Mutational analysis of a minibinder against bacterial inosine-5'-monophosphate dehydrogenase

A lone phenylalanine sits among the leucines and isoleucines of a largely helical site on bacterial inosine-5'-monophosphate dehydrogenase, an enzyme of guanine nucleotide synthesis. This site is the target of a 73-residue minibinder. No design here has been made or assayed; all structures and binding effects are computed.

Target sequence: MRIRDLMEDEVLFVYNTTSIGQMLETIIKRRINGLPVVDQDMHVVGMLTEGDIISRSEMFSREFDPMNLSNMNVTVLMTKNPITIHPDAELSQAVAIFSATKIKQLPVISDGKLVGILSRKDIIKGMLK

Starting binder: QDPFFFSAEDIRRERLERRIEFIRRQIEEFERRIREAAGEDEDDPEVRQLKFQLLFLETLLFLLEERLRRMRQ

This is the structural model for those sequences.
């Protein structure tokens, strides 16, 4: 069973030029807790995680100019150089990554470009088949 | 039901619940401040700042409530 068989291939993402304000609107409107960050060529440059936002909540409470923060690019919050997986990888490779890390979602990348996203739920659904 | 017997998971859940309650109170406060500013220009920098802070708090609440839901499963 390959990652391409399990992944969500209609992926919500943001660009590295997306503002933090726009990113927050996307999260709450779409009820998602992870967003790949891409450049204009669809190369993954980062990942916005639940943890990135939650951990930065204390910074927001200390931050004294929220409008400046709202207009900054998501790149100031994102996890750079995220762990990724290829669509042709085996399910066991994804299980190994999720077991060894606290990562909840993996960008799926082919030739450096975003082609999907894989969650722990997607793995569980695949294992039940 | 033994009040003196807590697990590490129980402690983490209690901390998360308190954080959620705090965020809910902050949301109510920011909603009040926005209502008090309602007679001002909608492009007023103060109003826009309050709306962004509210958006952030609402997003944080959503993420924390999802975390709590997963802990209860």
């Amino acid at each position: 069973m390959r990652i391409r068989d399990l992944m969500e291939d209609e992926v919500l993402f943001v660009y590295n030029t997306t503002s933090i304000g726009q990113m927050l609107e996307t999260i709450i409107k779409r009820r998602i807790n992870g967003l790949p960050v891409v450049d204009q060529d669809m190369h993954v440059v980062g990942m916005l995680t639940e943890g990135d936002i939650i951990s930065r909540s204390e910074m927001f409470s200390r931050e004294f100019d929220p409008m400046n923060l709202s207009n900054m690019n998501v790149t100031v919050l994102m996890t750079k150089n995220p762990i990724t997986i290829h669509p042709d990888a085996e399910l066991s490779q994804a299980v190994a990554i999720f077991s060894a890390t606290k990562i909840k979602q993996l960008p799926v990348i082919s030739d450096g470009k975003l082609v999907g996203i894989l969650s722990r739920k997607d793995i569980i659904k695949g294992m039940l088949k | 039901q033994d009040p003196f017997f807590f697990s590490a998971e129980d402690i983490r859940r209690e901390r998360l619940e308190r954080r959620i309650e705090f965020i809910r109170r902050q949301i109510e406060e920011f909603e009040r401040r926005i209502r008090e500013a309602a007679g001002e220009d909608e492009d007023d920098p103060e109003v826009r700042q309050l709306k962004f802070q509210l958006l952030f708090l609402e997003t944080l609440l959503f993420l924390l409530e999802e975390r709590l839901r997963r802990m209860r499963q």

The binder faces the site mainly with its second helix. Each round mutates the parent sequence, meaning the best design up to that point. Mutations always refer to the binder, and residues of the enzyme are marked as target residues.

Round 1 introduces Gln53Val/Thr59Ile/Leu60Thr. Gln53 rests on target Pro66, Thr59 on target Leu24 and Ile27, and Leu60 on target Ile54 and Ser57. With these mutations in place, the binder is predicted to fall far short of the parent sequence. The variant cannot be placed reliably on the target. Three β-branched residues may strain the helix, and threonine offers less nonpolar surface than leucine, but their separate effects are unknown.

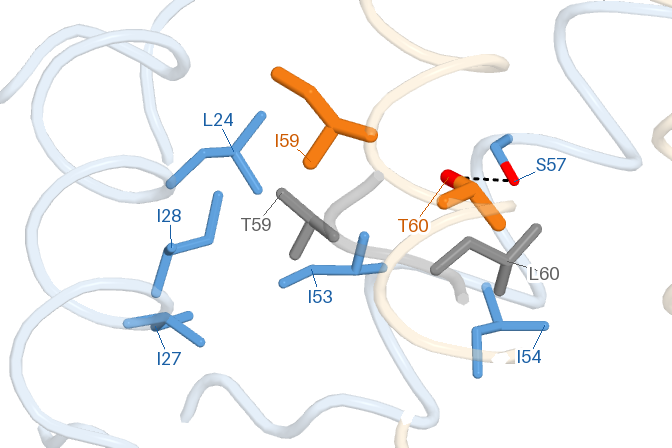
Leu60Thr and Thr59Ile near target Leu24, Ile27, Ile54 and Ser57, with old side chains in gray, new ones in orange and target residues in blue. The close-ups each come from a single predicted structure, whose polar contacts are dashed; the text counts only contacts that most of the models share.

Round 2 makes Leu63Gln, replacing a leucine that lies against target Asn33, Glu50, Ile53 and Ile54. Modelled binding drops sharply, and no dependable complex emerges. Glutamine is of similar size, so the likely cost is burying a polar amide against the target isoleucines.

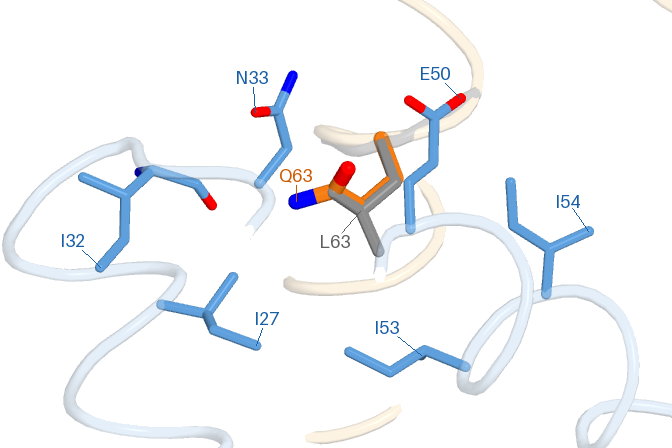
Leu63Gln, superimposed on the parent's pose, near target Asn33, Glu50, Ile53 and Ile54.

Round 3 combines Arg19Glu/Phe52Met/Phe56His. Arg19, on the first helix, hydrogen-bonds to target Ser57. Phe52 covers target Leu24, Pro66 and Ser70, while Phe56 meets target Leu24, Ser57 and Phe60. If these mutations are made, binding is expected to be much poorer. The binding mode becomes uncertain, plausibly because both phenyl rings leave the surface around target Leu24, although the charge reversal may also contribute.

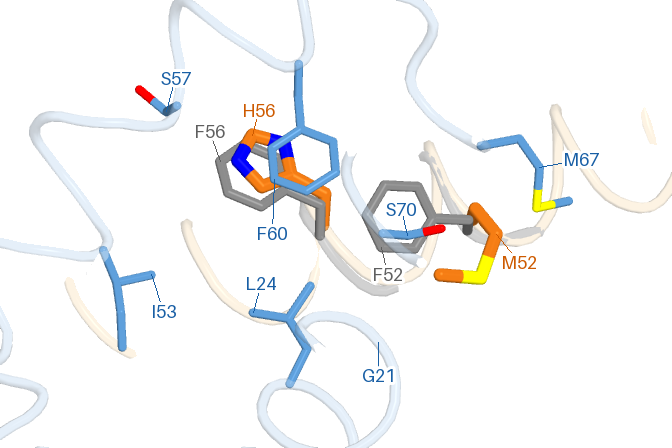
Phe52Met and Phe56His near target Leu24, Ser57, Phe60 and Ser70.

Round 4 changes that arginine alone, with Arg19His. Against the parent sequence and its hydrogen bond to target Ser57, the predicted advantage goes to the parent. The variant has no well-defined position on the target. Histidine is shorter and mostly uncharged, and may not supply the reach that helps this particular parent.

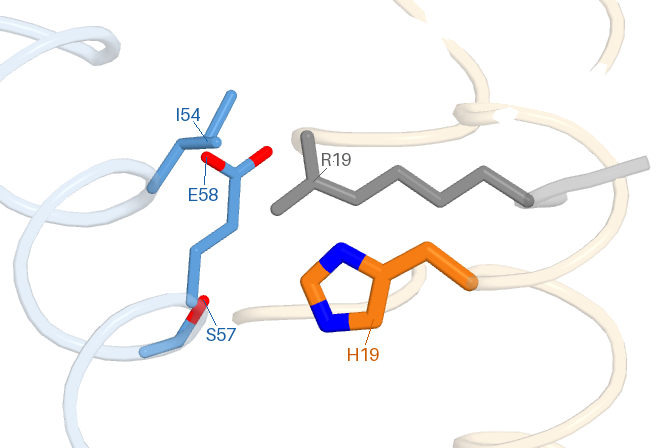
Arg19His near target Ile54, Ser57 and Glu58.

Round 5 introduces Asp44Gly/Pro45Tyr/Phe56Trp. Asp44, in a loop, and Pro45, at the start of the second helix, make no lasting target contact; Phe56 touches target Leu24, Ser57 and Phe60. With the parent sequence as the baseline, the combination raises predicted affinity. Tyr45 hydrogen-bonds to target Asp65 and leans on target Met67, Trp56 meets target Ile20, Leu24 and Ser57, and Gly44 stays clear. Binder Gln49 also gains a hydrogen bond to target Asp65, and Phe52 reaches target Leu69. The larger rings probably extend the buried surface, though no single mutation can be credited. All three are carried forward.

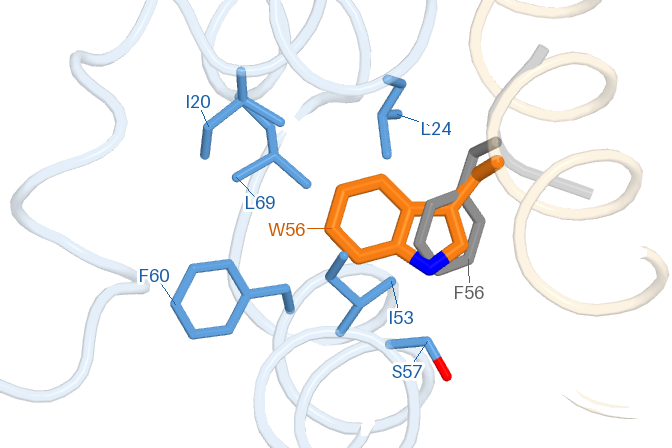
Phe56Trp near target Ile20, Leu24, Ser57 and Phe60.

Round 6 makes Phe62Ile, where the ring lies across target Ile27, Arg31 and Ile32. With isoleucine in place, the modelled binder appears to underperform the parent sequence badly, and its placement is unresolved. Hydrophobicity alone seems insufficient here: a short, branched side chain probably cannot span both the target helix and the adjoining loop.

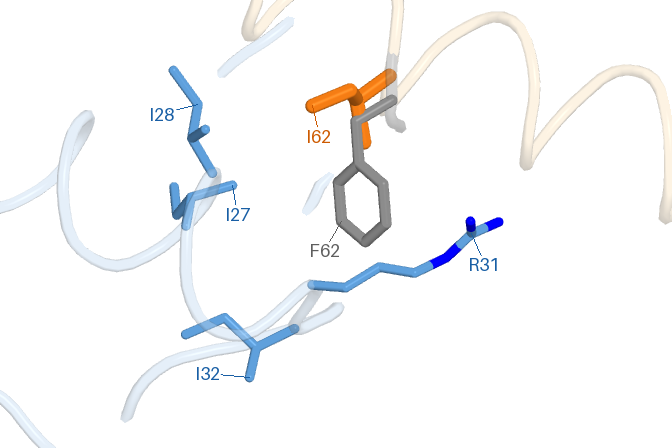
Phe62Ile near target Ile27, Ile28, Arg31 and Ile32.

Round 7 tests Phe52Trp/Leu60Phe/Phe62Ile. Phe52 now nestles among target Ile20, Leu24, Pro66, Leu69 and Ser70, Leu60 touches target Ile53, Ile54 and Ser57, and Phe62 is as before. Computed binding falls steeply, with no trustworthy arrangement of the two chains. Phe62Ile could account for this by itself, so little is learned about the larger rings at 52 and 60.

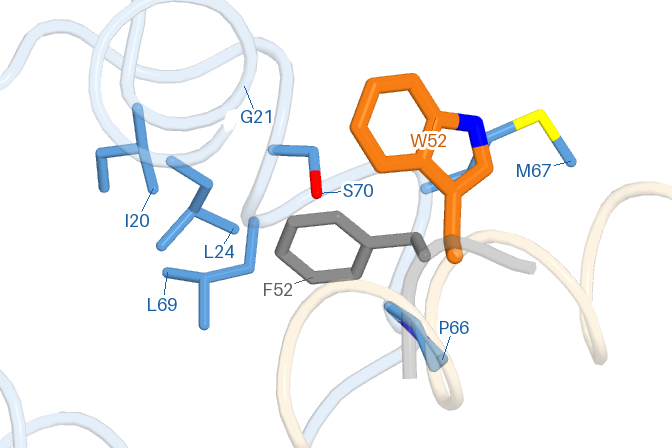
Phe52Trp near target Ile20, Leu24, Pro66, Leu69 and Ser70.

Round 8 combines Phe52Met/Phe62Leu/Leu63Phe, altering the residues against target Leu24 and Pro66, target Ile27 and Arg31, and target Ile53 and Ile54, respectively. With these changes, predicted binding is far poorer, and the complex is ill defined. All three remain nonpolar, which suggests that shape matters, without showing which position is most sensitive.

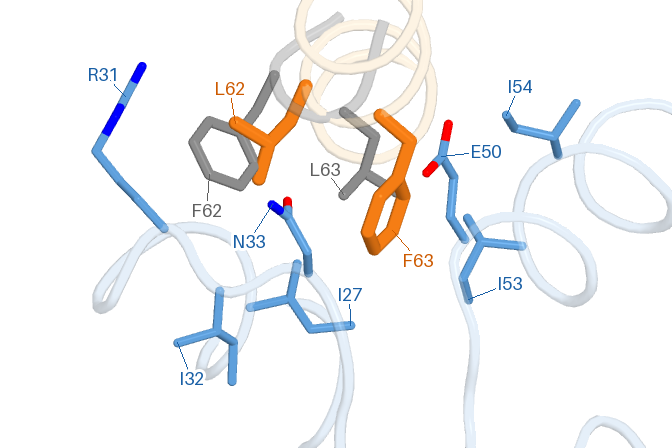
Leu63Phe and Phe62Leu near target Ile27, Arg31, Ile53 and Ile54.

Round 9 pairs Gln49His/Phe62Met. Gln49 hydrogen-bonds to target Asp65 and touches target Pro66 and Met67, while Phe62 spans target Ile27, Arg31 and Ile32. The computed comparison strongly favors the parent sequence. His49 retains only target Pro66, Met62 keeps target Ile27 and Arg31 but misses Ile32, and binder Phe52 loses target Ile20. Flexible methionine may be a poor substitute for a flat ring, although histidine could share the blame.

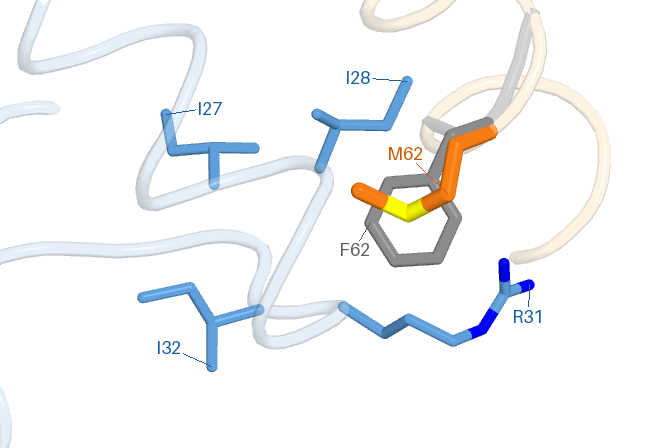
Phe62Met near target Ile27, Arg31 and Ile32.

Round 10 makes Phe62Gln, putting an amide in place of the ring against target Ile27, Arg31 and Ile32. Relative to the parent sequence, it lowers predicted affinity. Gln62 hydrogen-bonds to target Arg31 and the backbone of target Ile27, and touches target Ile28. Contact with target Ile32 disappears, as does that between binder Leu63 and target Asn33. The penalty is smaller than for isoleucine, perhaps because hydrogen bonds partly repay the lost packing.

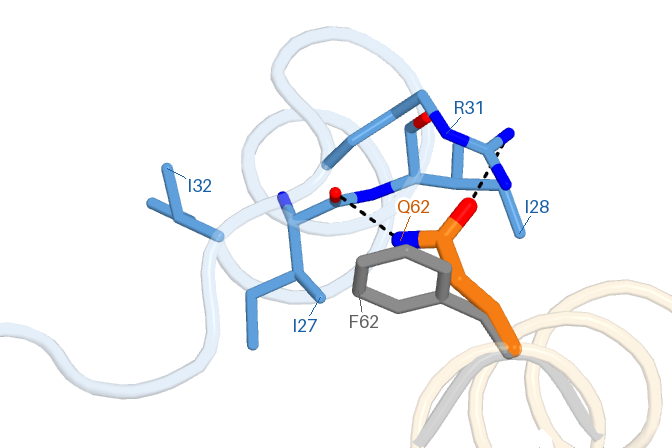
Phe62Gln near target Ile27, Ile28, Arg31 and Ile32.

Round 11 replaces the same ring with Phe62Val. With valine in place, the binder is predicted to trail the parent sequence by a wide margin. Val62 only grazes target Arg31. Farther along the helix, Gln49 loses target Met67 and Phe52 loses target Ile20, suggesting that the ring at 62 helps seat the whole helix.

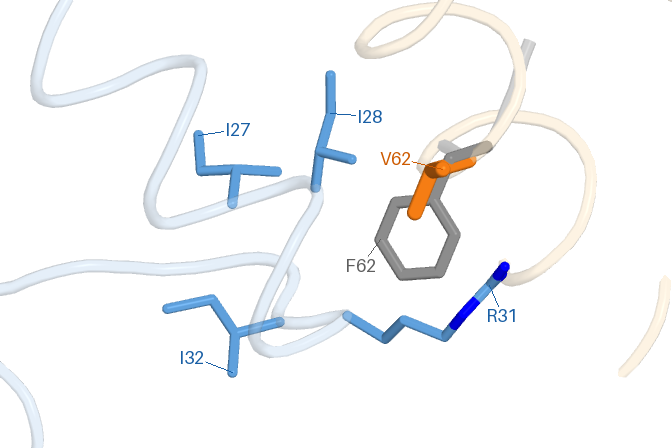
Phe62Val near target Ile27, Arg31 and Ile32.

Round 12 tests Thr59Asp/Leu60Gly. In this parent Thr59 contacts target Leu24, Ile27 and Ile28, and Leu60 contacts target Ile53, Ile54 and Ser57. Modelled binding drops heavily, leaving no reliable docked structure. Aspartate would bring a charge into nonpolar surroundings, while glycine would leave a cavity and loosen the helix; either might suffice.

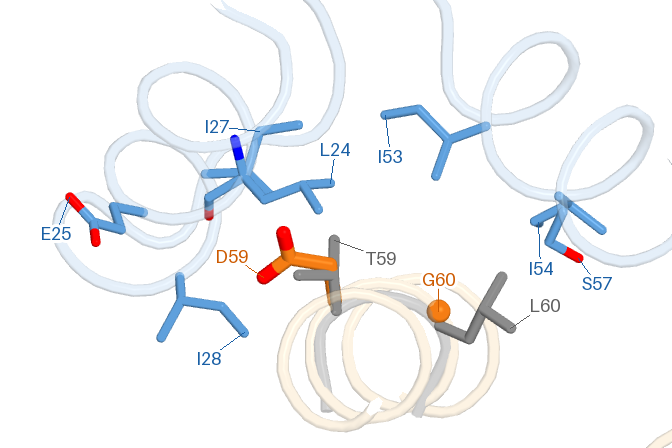
Thr59Asp and Leu60Gly, superimposed on the parent's pose, near target Leu24, Ile27, Ile53 and Ile54.

Round 13 combines Phe52Ile/Phe62Tyr/Glu66Asp. Phe52 fills the region between target Ile20, Leu24 and Pro66, Phe62 covers target Ile27, Arg31 and Ile32, and Glu66 brushes target Arg31. If all three are changed, binding is expected to be much weaker. Tyr62 keeps the ring's contacts and hydrogen-bonds to target Asn33 and the backbone of target Arg31 and Ile32. Asp66 also bonds to target Asn33, Arg19 gains a salt bridge to target Glu58, and Leu55 reaches target Gly21. However, Ile52 touches only target Ser70, and Gln49 loses its bond to target Asp65. The new polar contacts apparently cannot offset the lost packing at 52, though that mutation is not isolated.

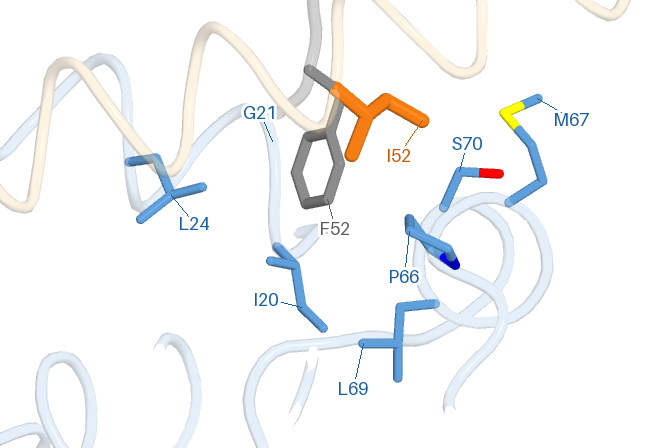
Phe52Ile near target Ile20, Leu24, Pro66, Leu69 and Ser70.

Round 14 pairs Leu60Met/Arg67Phe. Leu60 sits against target Ile53, Ile54 and Ser57, and Arg67 forms a salt bridge with target Glu50. The predicted advantage lies firmly with the parent sequence, and the variant's position is uncertain. Phenylalanine cannot pair with a carboxylate as arginine does, a plausible cause, but methionine may also fit less well.

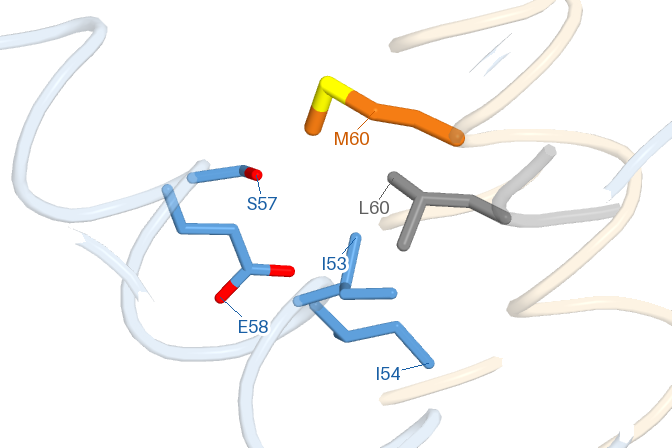
Leu60Met near target Ile53, Ile54 and Ser57.

Round 15 introduces Leu55Ile/Phe62Leu/Arg67Lys. Leu55 touches target Leu24 and Glu25, Phe62 lies on target Ile27, Arg31 and Ile32, and Arg67 pairs with target Glu50. Measured against the parent sequence in the model, the set greatly lowers affinity and yields no credible binding mode. Removal of the ring at 62 is the leading suspect, given the earlier rounds, so the other two mutations cannot be judged.

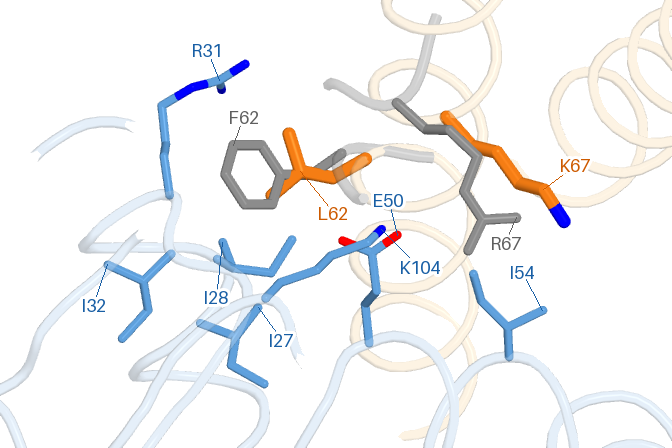
Phe62Leu and Arg67Lys near target Ile27, Arg31, Glu50 and Lys104.

Round 16 tests Gln53Lys/Leu55Thr/Glu58Gly. Gln53 contacts target Pro66, Leu55 contacts target Leu24 and Glu25, and Glu58 skims target Ile28. With these in place, the modelled binder appears far weaker than the parent sequence and cannot be positioned with confidence. Threonine would cover less of target Leu24, and a mid-helix glycine may destabilize the binding helix.

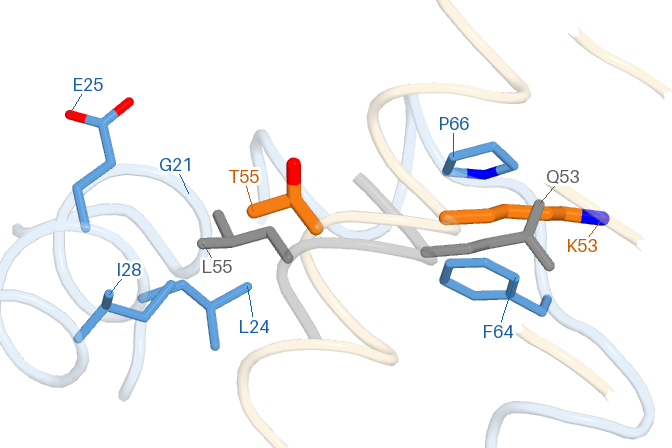
Leu55Thr and Gln53Lys near target Leu24, Glu25 and Pro66.

Round 17 makes Gln49Ser, shortening the residue that hydrogen-bonds to target Asp65 and touches target Pro66 and Met67. Predicted binding rises. Ser49 keeps only target Met67, so the contacts do not explain the gain. The glutamine's hydrogen bond seems dispensable, and a small residue may fit here more easily than glutamine or histidine. Ser49 joins the parent sequence.

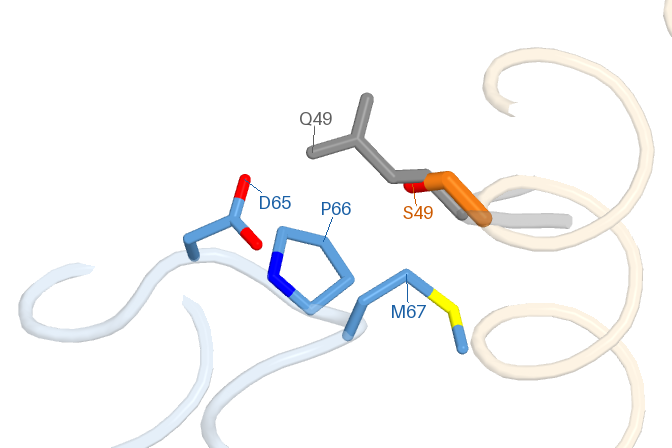
Gln49Ser near target Asp65, Pro66 and Met67.

Round 18 pairs Leu57Asn/Thr59Val. Leu57 has no persistent target contact, and Thr59 currently touches target Leu24 and Ile27. If both mutations are made, binding is expected to be better. Val59 contacts target Leu24, Ile27 and Ile28, while Asn57 stays off the target. Valine keeps the shape of threonine but exchanges its hydroxyl for a methyl, which probably suits these nonpolar neighbors, although Asn57 may contribute indirectly. Both are retained.

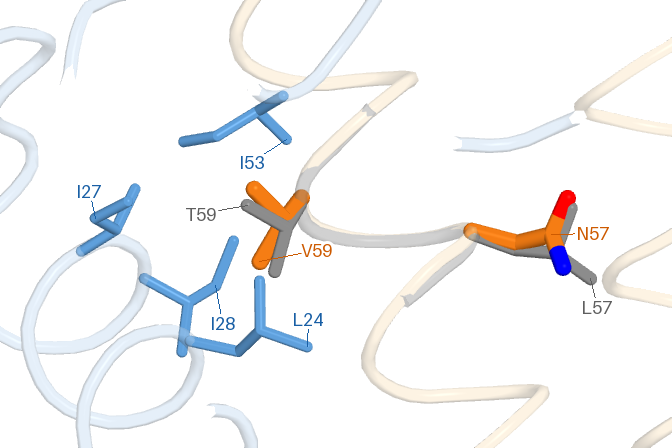
Thr59Val and Leu57Asn near target Leu24, Ile27 and Ile28.

Round 19 combines Arg19Gln/Phe22Ser/Glu66Gln. Arg19 now only grazes target Ile54, and neither Phe22 nor Glu66 keeps a regular target contact. The computed comparison with the parent sequence is essentially a tie. Gln19 and Ser22 stay clear of the target, and Gln66 brushes target Asn33. These positions appear peripheral in this background, unlike Arg19 in the starting binder. The parent sequence is kept.

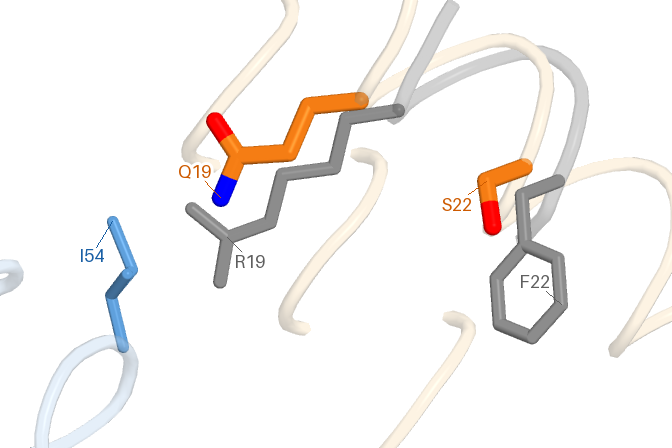
Arg19Gln and Phe22Ser near target Ile54.

The best design is that of round 18, carrying Asp44Gly/Pro45Tyr/Gln49Ser/Phe56Trp/Leu57Asn/Thr59Val. It is predicted to bind far better than the starting binder, through a confidently modelled interface.

Final binder: QDPFFFSAEDIRRERLERRIEFIRRQIEEFERRIREAAGEDEDGYEVRSLKFQLLWNEVLLFLLEERLRRMRQ

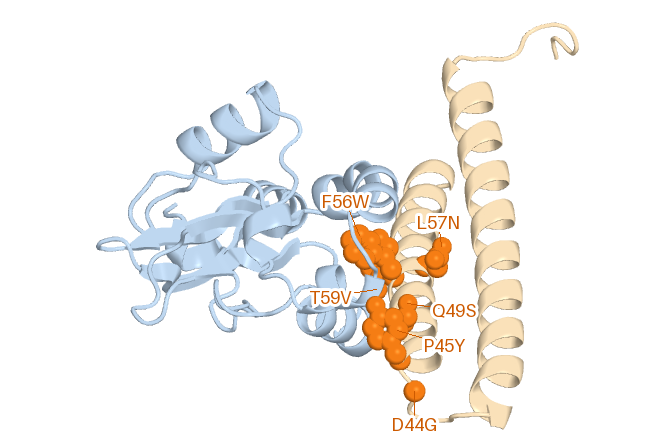
The final complex, with the target in pale blue, the binder in pale orange and side chains that differ from the start as orange spheres.

The predictions favor a helix that presents a continuous, closely fitted nonpolar face. Phe52 and Trp56 cover target Ile20, Leu24 and Leu69, with the tryptophan also reaching target Phe60. Leu55 and Val59 add aliphatic packing on target Leu24, while Leu60, Leu63 and Leu64 gather around target Ile54. Phenylalanine is favored at 62, across target Ile27, Ile28, Arg31 and Ile32. Single mutations directly support Phe62 and Leu63; the preferences at 52, 55, 56, 59 and 60 rest on combined changes, and Leu64 is untested.

At the edges, the predictions favor Tyr45 against target Asp65 and Met67, a small residue at 49, and arginine facing target Glu50. Both Arg67 and Arg70 form salt bridges with that glutamate, although Arg70 also lies near the like charge of target Lys104. They argue against aliphatic replacements for the ring at 62, a polar residue at 63 and, less directly, loss of the ring at 52 or a charge or glycine in the middle of the binding helix. Extra hydrogen bonds are not predicted to make up for lost nonpolar packing.